The starting design is an 82-residue helical minibinder set against a winged helix DNA-binding protein from Erythrobacteraceae.

Starting design: RRLFDYFRRLMRGDEIRYYRSFLRFLRRNGLLRRFRDEEEAFDAFLEFMFEFMEFNDEELEFDEEEFIDALEDFLRRYFRRQ

Target: MERPRRRRGGERQLIRNPRPALPDPRLVRQILRQRQLRAKFFDGELFADPAWDILLDLTAARAEHSRVSVTSLCIASGVPPTTALRWIGQMTSAGLLERVEDESDRRRAFIALIDKAADAMARYFAEVGRLPA

Nothing here is measured: the structures are predicted, and each mutation's effect is inferred from how a model rates the interface.

The binder's first helix rests L3, Y6 and F7 against target I75, while E15 in helix 2 hydrogen-bonds to target T82. Helix 3 lays L46, F50 and M53 across a surface that includes target T71 and L85, and its E40 and E47 form salt bridges with target R107 and R99, respectively. Each candidate is made from, and compared with, the best design so far, called the reference.

Q: What do R12->Y, E58->G and Y78->P do together?

A: The candidate ranks lower. In the reference, loop residues R12 and E58 graze target P80 and R86, and Y78 leans on target R107. Proline may disturb helix 4, but the candidate cannot be placed reliably enough to tell.

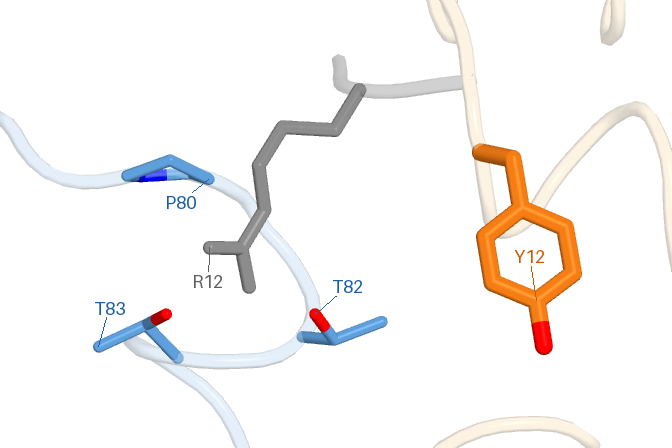
R12->Y overlaid on the earlier pose, with the old side chain gray, the new one orange, and target P80, T82 and T83 blue. Throughout, dashed lines are the polar contacts of just the one model drawn; the text goes by what most predictions agree on, which may be fewer bonds.

Q: How about L10->D with Y78->W?

A: The pair is predicted to be tolerated, and the reference stays. L10 in helix 1 only skims target V79, P80 and P81, so it may have little to lose. Tryptophan could still offer target R107 an aromatic face, though the new pose is uncertain.

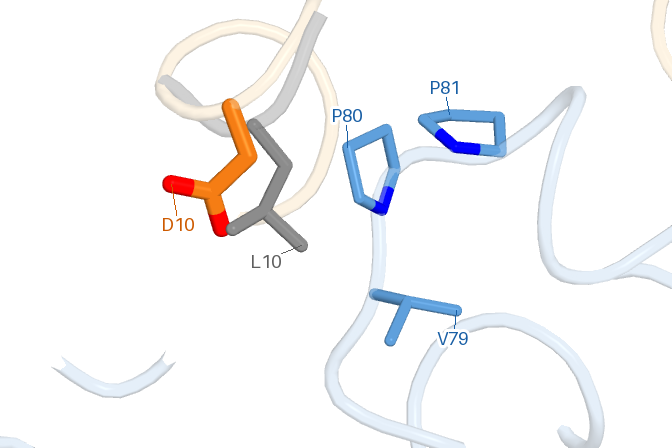
L10->D overlaid on the earlier pose, beside target V79, P80 and P81.

Q: What happens with Y6->P and R12->K?

A: Predicted affinity holds about level, and neither is kept. Lysine preserves the loop's positive charge, while proline removes a ring that meets target I75. With no dependable pose, it is unclear why a helix breaker costs so little.

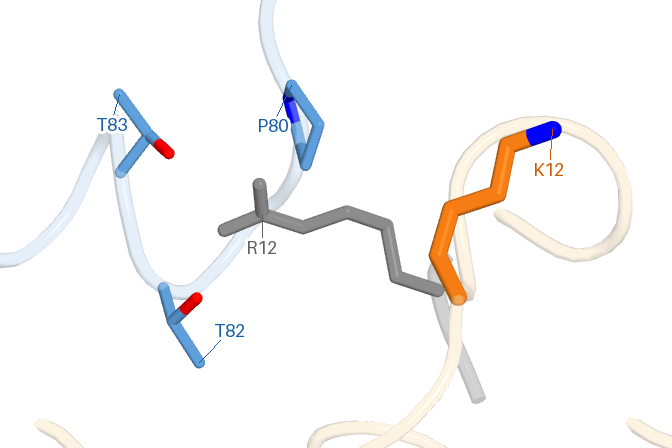
R12->K near target P80, T82 and T83.

Q: And E51->Q with E59->W?

A: This candidate comes out behind in the prediction. E51 in helix 3 brushes target R99, and loop residue E59 has no steady partner. Losing two acids may weaken attraction to this arginine-rich site, but no reliable pose supports that.

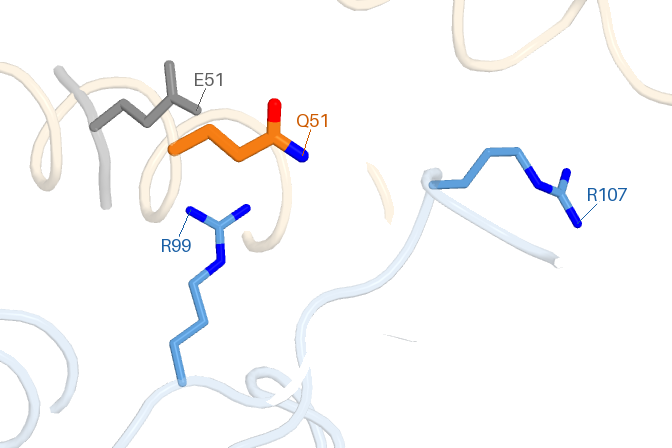
E51->Q near target R99 and R107.

Q: How do M11->W and R81->G fare?

A: They are predicted to be damaging. M11, in a loop, sits against target P81, and R81 in helix 4 lies along target R107, close to the like charge of target R99. The new placement is unresolved; tryptophan may be too bulky, or glycine may give up useful packing.

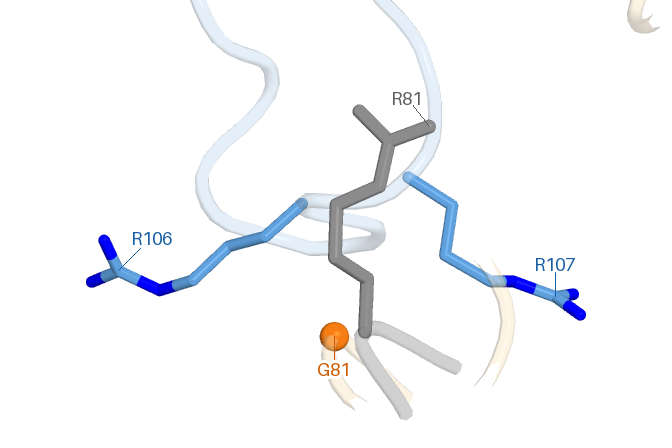
R81->G beside target R106 and R107.

Q: What comes of F7->L and L10->R, both in helix 1?

A: Predicted affinity rises sharply, and this becomes the reference. F7 touches target T71, C74, I75 and P81, whereas L7 makes no steady contact. R10 replaces a glancing leucine, reaching target G78 and hydrogen-bonding to its backbone. Elsewhere, R12 bonds to target T82 and F42 meets target T71, although L3 leaves target I75.

Arginine's long reach suits an exposed loop backbone, and removing the phenyl ring may let the helix resettle. Neither mutation can be credited alone.

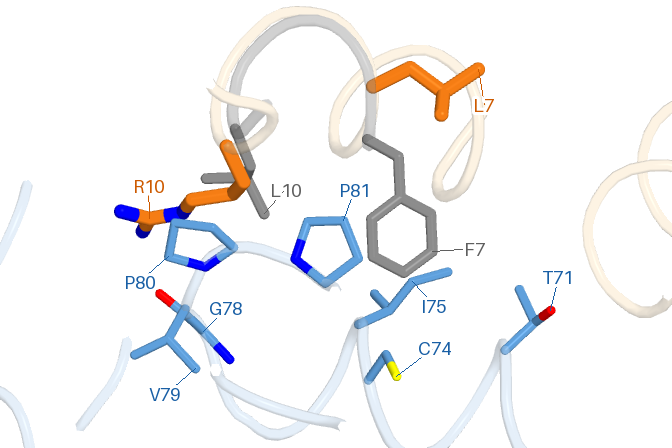
F7->L and L10->R, with target residues including C74, I75, G78 and P81.

Q: What about D43->L and M49->S in helix 3?

A: The candidate is predicted to bind far more weakly, with no settled pose. D43 hydrogen-bonds to both the backbone and side chain of target T71, which a leucine side chain cannot do. That is a plausible cause, though serine also shortens a residue that lightly touches target T82 and L85.

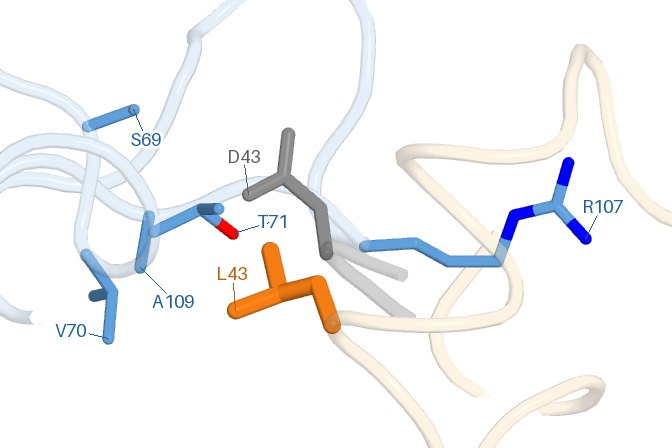
D43->L near target S69, V70 and T71.

Q: Where do R12->I and R81->N land?

A: They rank far lower. In the reference, R12 rests on target P80 and bonds to target T82, while R81 only grazes target R106. Isoleucine cannot supply that hydrogen bond, which may matter, but the candidate's own contacts are uncertain.

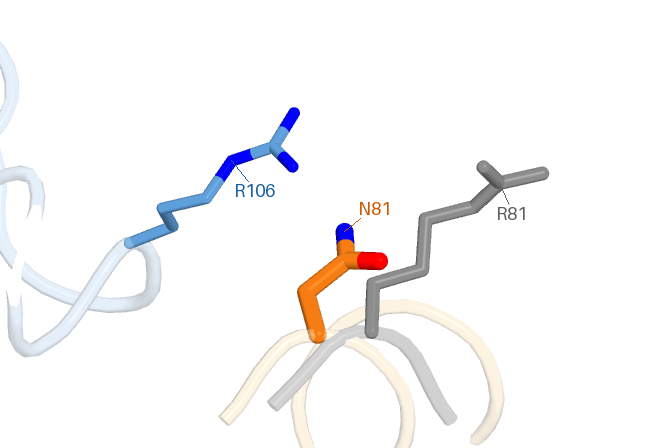
R81->N beside target R106.

Q: What is the effect of L46->M and E47->Q in helix 3?

A: The ranking is about unchanged, so the reference stands. L46 contacts target V70 and T71, whereas methionine reaches target T71, C74, P81 and L85. Q47 trades the salt bridge with target R99 for hydrogen bonds to that residue and the backbone of target R107. Both replacements seem to do comparable jobs.

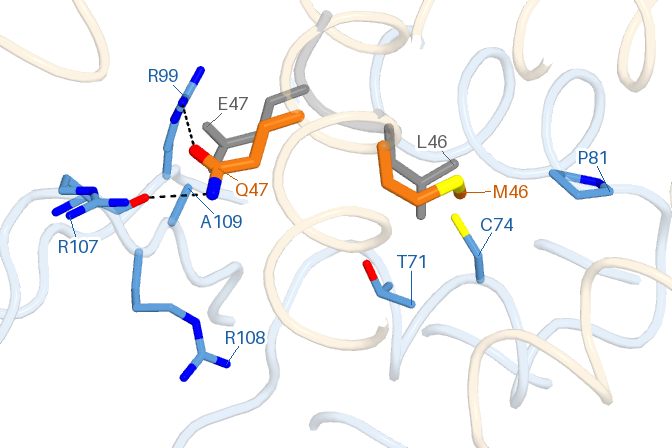
L46->M and E47->Q, with target residues including T71, C74, P81, R99 and R107.

Q: And M49->L with F50->Y, further along that helix?

A: This pair comes out ahead in the prediction and is carried forward. L49 nestles against target T82 and L85, which methionine only skims, while Y50 keeps the ring's contacts with target L85 and G89. Snugger hydrophobic packing may explain the gain, but the mutations are not tested separately.

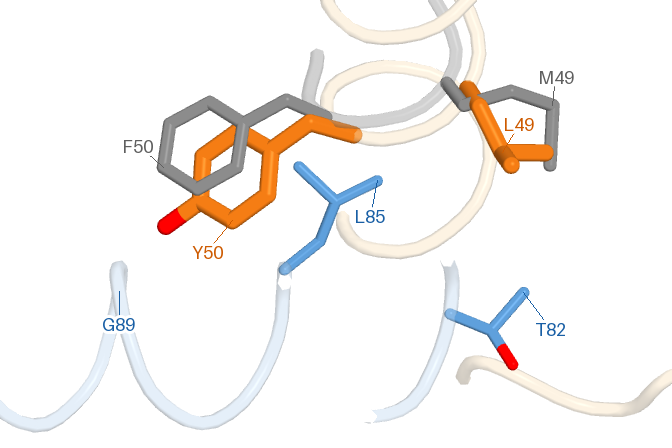
M49->L and F50->Y against target T82, L85 and G89.

Q: What follows from R10->I, E15->R and R81->M?

A: Predicted affinity falls steeply. The original residues engage target G78, T82 and R107, respectively. An acid suits the exposed backbone NH of target T82, near the start of a helix, so reversing the charge at binder position 15 is probably costly. No trustworthy pose emerges to help divide the blame.

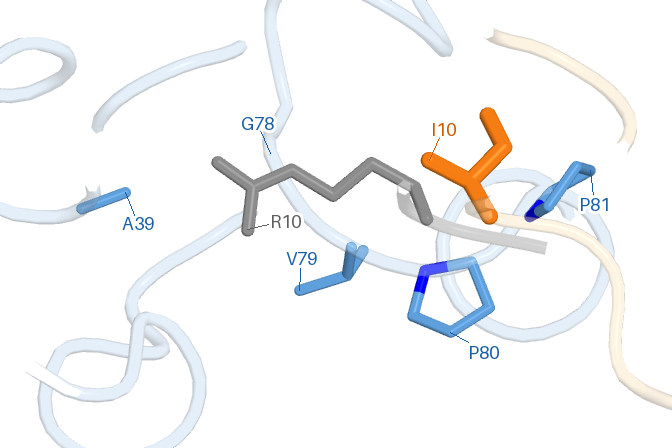
R10->I near target G78, V79, P80 and P81.

Q: How does L3->E with L46->I compare?

A: It ranks lower. E3 gains a hydrogen bond to target S72, but I46 keeps only target V70, dropping leucine's contacts with target T71, C74 and L85. Binder Y6 also loses its hold on target C74, V79 and P81. Isoleucine branches near the backbone and may fit this patch less well than leucine or methionine.

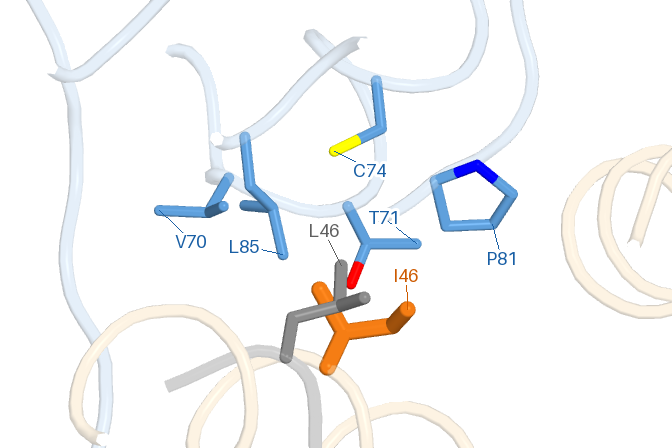
L46->I among target V70, T71, C74, P81 and L85.

Q: What do E15->D, F55->E and D57->G bring?

A: The trio is predicted to be advantageous and becomes the reference. D15 keeps the hydrogen bonds to target T82 and adds contact with target P80. R12 switches from target T82 to a salt bridge with target E45, while Y18 and L49 gain contact with target T82 and P81, respectively.

The shorter acid may draw helix 2 closer. Binder positions 55 and 57 have no steady target contact before or after, but could contribute indirectly.

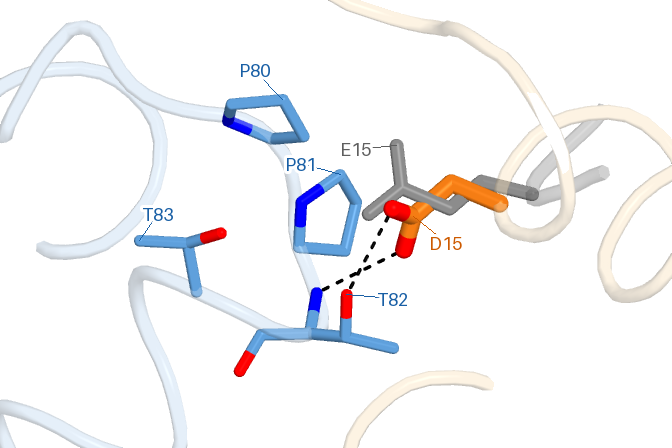
E15->D beside target P80, P81, T82 and T83.

Q: What happens with L3->E, R12->T and D15->E?

A: The candidate is predicted to bind much more weakly. The pose shifts, and T12 touches target P80 in place of the salt bridge with target E45. E15 retains the aspartate's contacts and E3 bonds to target S72, but Y6 lets go of target C74 and V79. The losses apparently outweigh the gains.

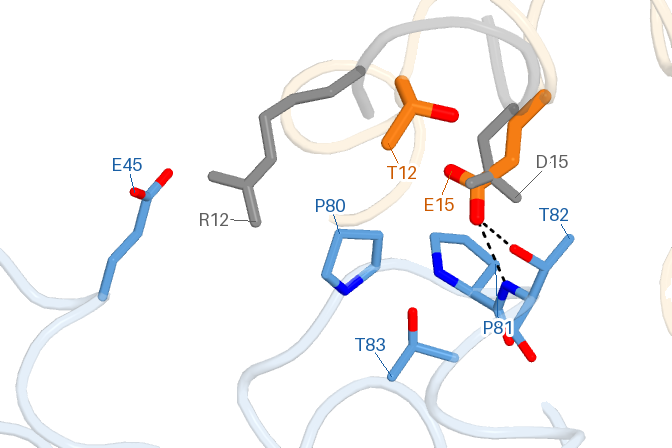
D15->E and R12->T, with target residues including E45, P80 and T82.

Q: How about L60->P in a loop and E72->R in helix 4?

A: They come out far behind in the prediction. L60 only brushes target R86, and E72, P60 and R72 have no steady partners, so direct contacts do not explain the drop. Y6 loses packing with target C74 and V79, suggesting an indirect effect.

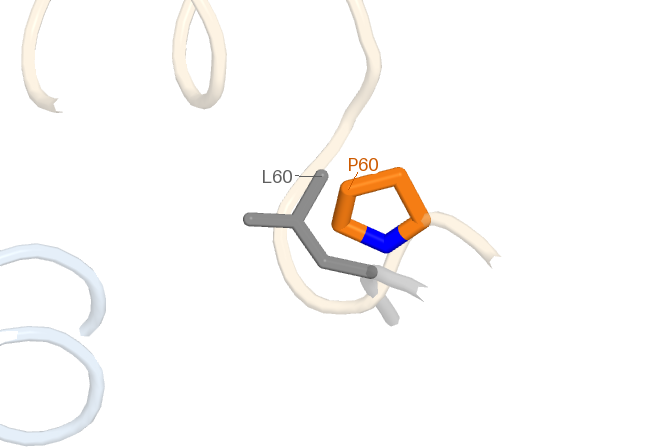
L60->P, with the old binder overlaid on the new pose and no target residue close enough to draw.

Q: Where do F42->Y and Q82->H leave the design?

A: It ranks much lower. Either ring at position 42 in helix 3 meets target T71, while the terminal histidine keeps little of glutamine's contact with target R107. Y6 again loses target C74 and V79, which may matter more than these modest local changes.

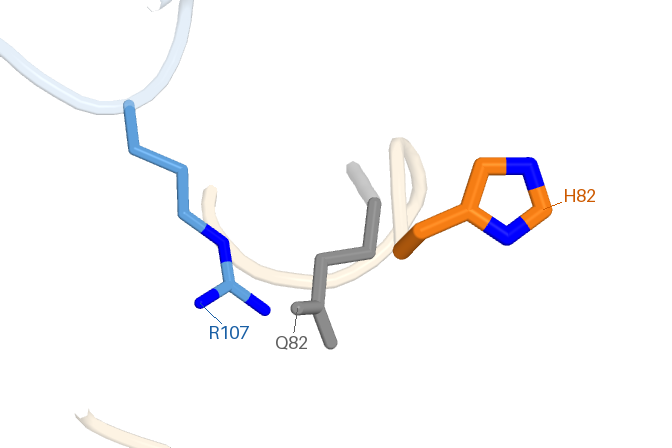
Q82->H beside target R107.

Q: What about M11->Q, D14->K and D15->E?

A: Together they are predicted to be severely damaging. M11 and D15 both touch target P81 in the reference, while D14 has no steady partner. The candidate cannot be placed with confidence, but a polar glutamine may suit the proline ring poorly, and the longer acid may add to the cost.

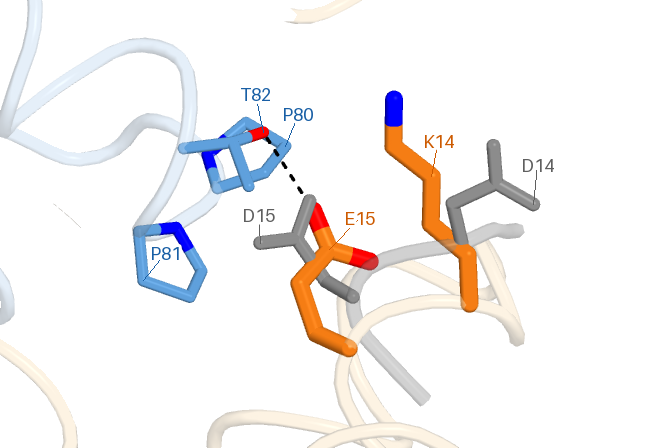
D15->E and D14->K near target P80, P81 and T82.

Q: How do L3->E, F4->M and D15->E fare?

A: Predicted affinity drops a long way. E3 still touches target I75, and position 4 stays out of steady contact. E15 keeps its bonds to target T82 but loses target P80. Also gone are the contacts of R12, Y18 and Y6 with target E45, T82 and, for packing, V79, respectively. This suggests that the acid's length helps position its neighbours, although no candidate isolates it.

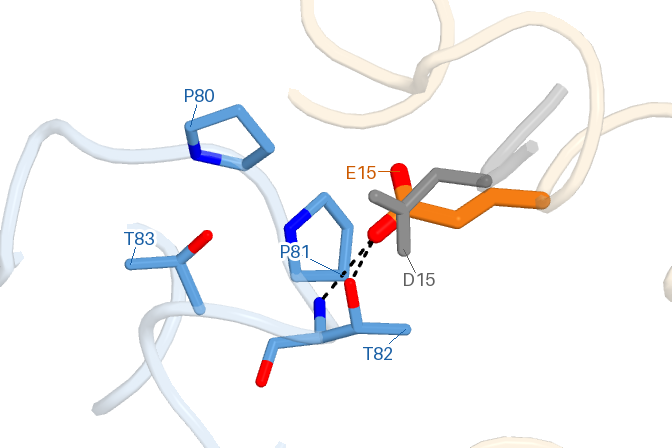
D15->E beside target P80, P81, T82 and T83.

The best design overall carries F7->L, L10->R, E15->D, M49->L, F50->Y, F55->E and D57->G. It ranks far above the start, and its interface is predicted with confidence.

Final design: RRLFDYLRRRMRGDDIRYYRSFLRFLRRNGLLRRFRDEEEAFDAFLEFLYEFMEENGEELEFDEEEFIDALEDFLRRYFRRQ

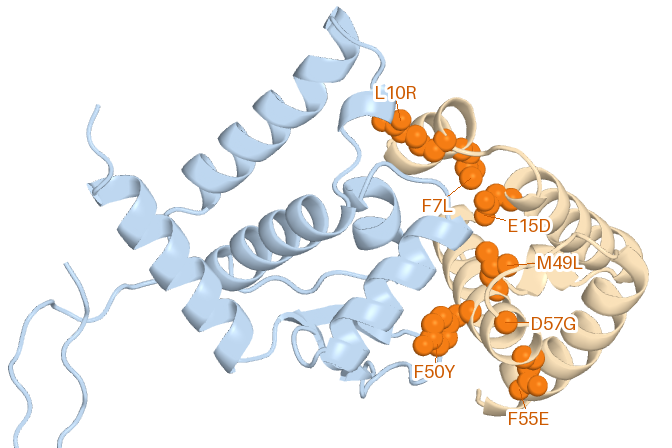
The final complex, with the target pale blue, the binder pale orange, and side chains that differ from the start as orange spheres.

Against this target, the predictions favor a hydrophobic centre ringed by polar anchors. Binder L46, L49 and M53 cover the surface around target V70, C74, P81 and L85, with methionine also tolerated at position 46. Short acids at binder positions 15 and 43 hydrogen-bond to target T82 and T71. Y6 and R10 reach the backbone of target V79 and G78, alongside a leucine at binder position 7. Around the rim, R12, R36, E40 and E47 pair with target E45, D105, R107 and R99, respectively, and glutamine can stand in at position 47.

Because mutations always come in groups, the warnings are tentative. The predictions disfavor candidates that put a hydrophobic residue at binder position 43, reverse or lengthen D15, remove the positive charge at 12 or 81, or replace M11. The same goes for glutamate at 3, isoleucine at 46 and serine at 49. They also favor keeping Y6 seated against target C74 and V79, contacts that several lower-ranked candidates lose without Y6 itself being mutated.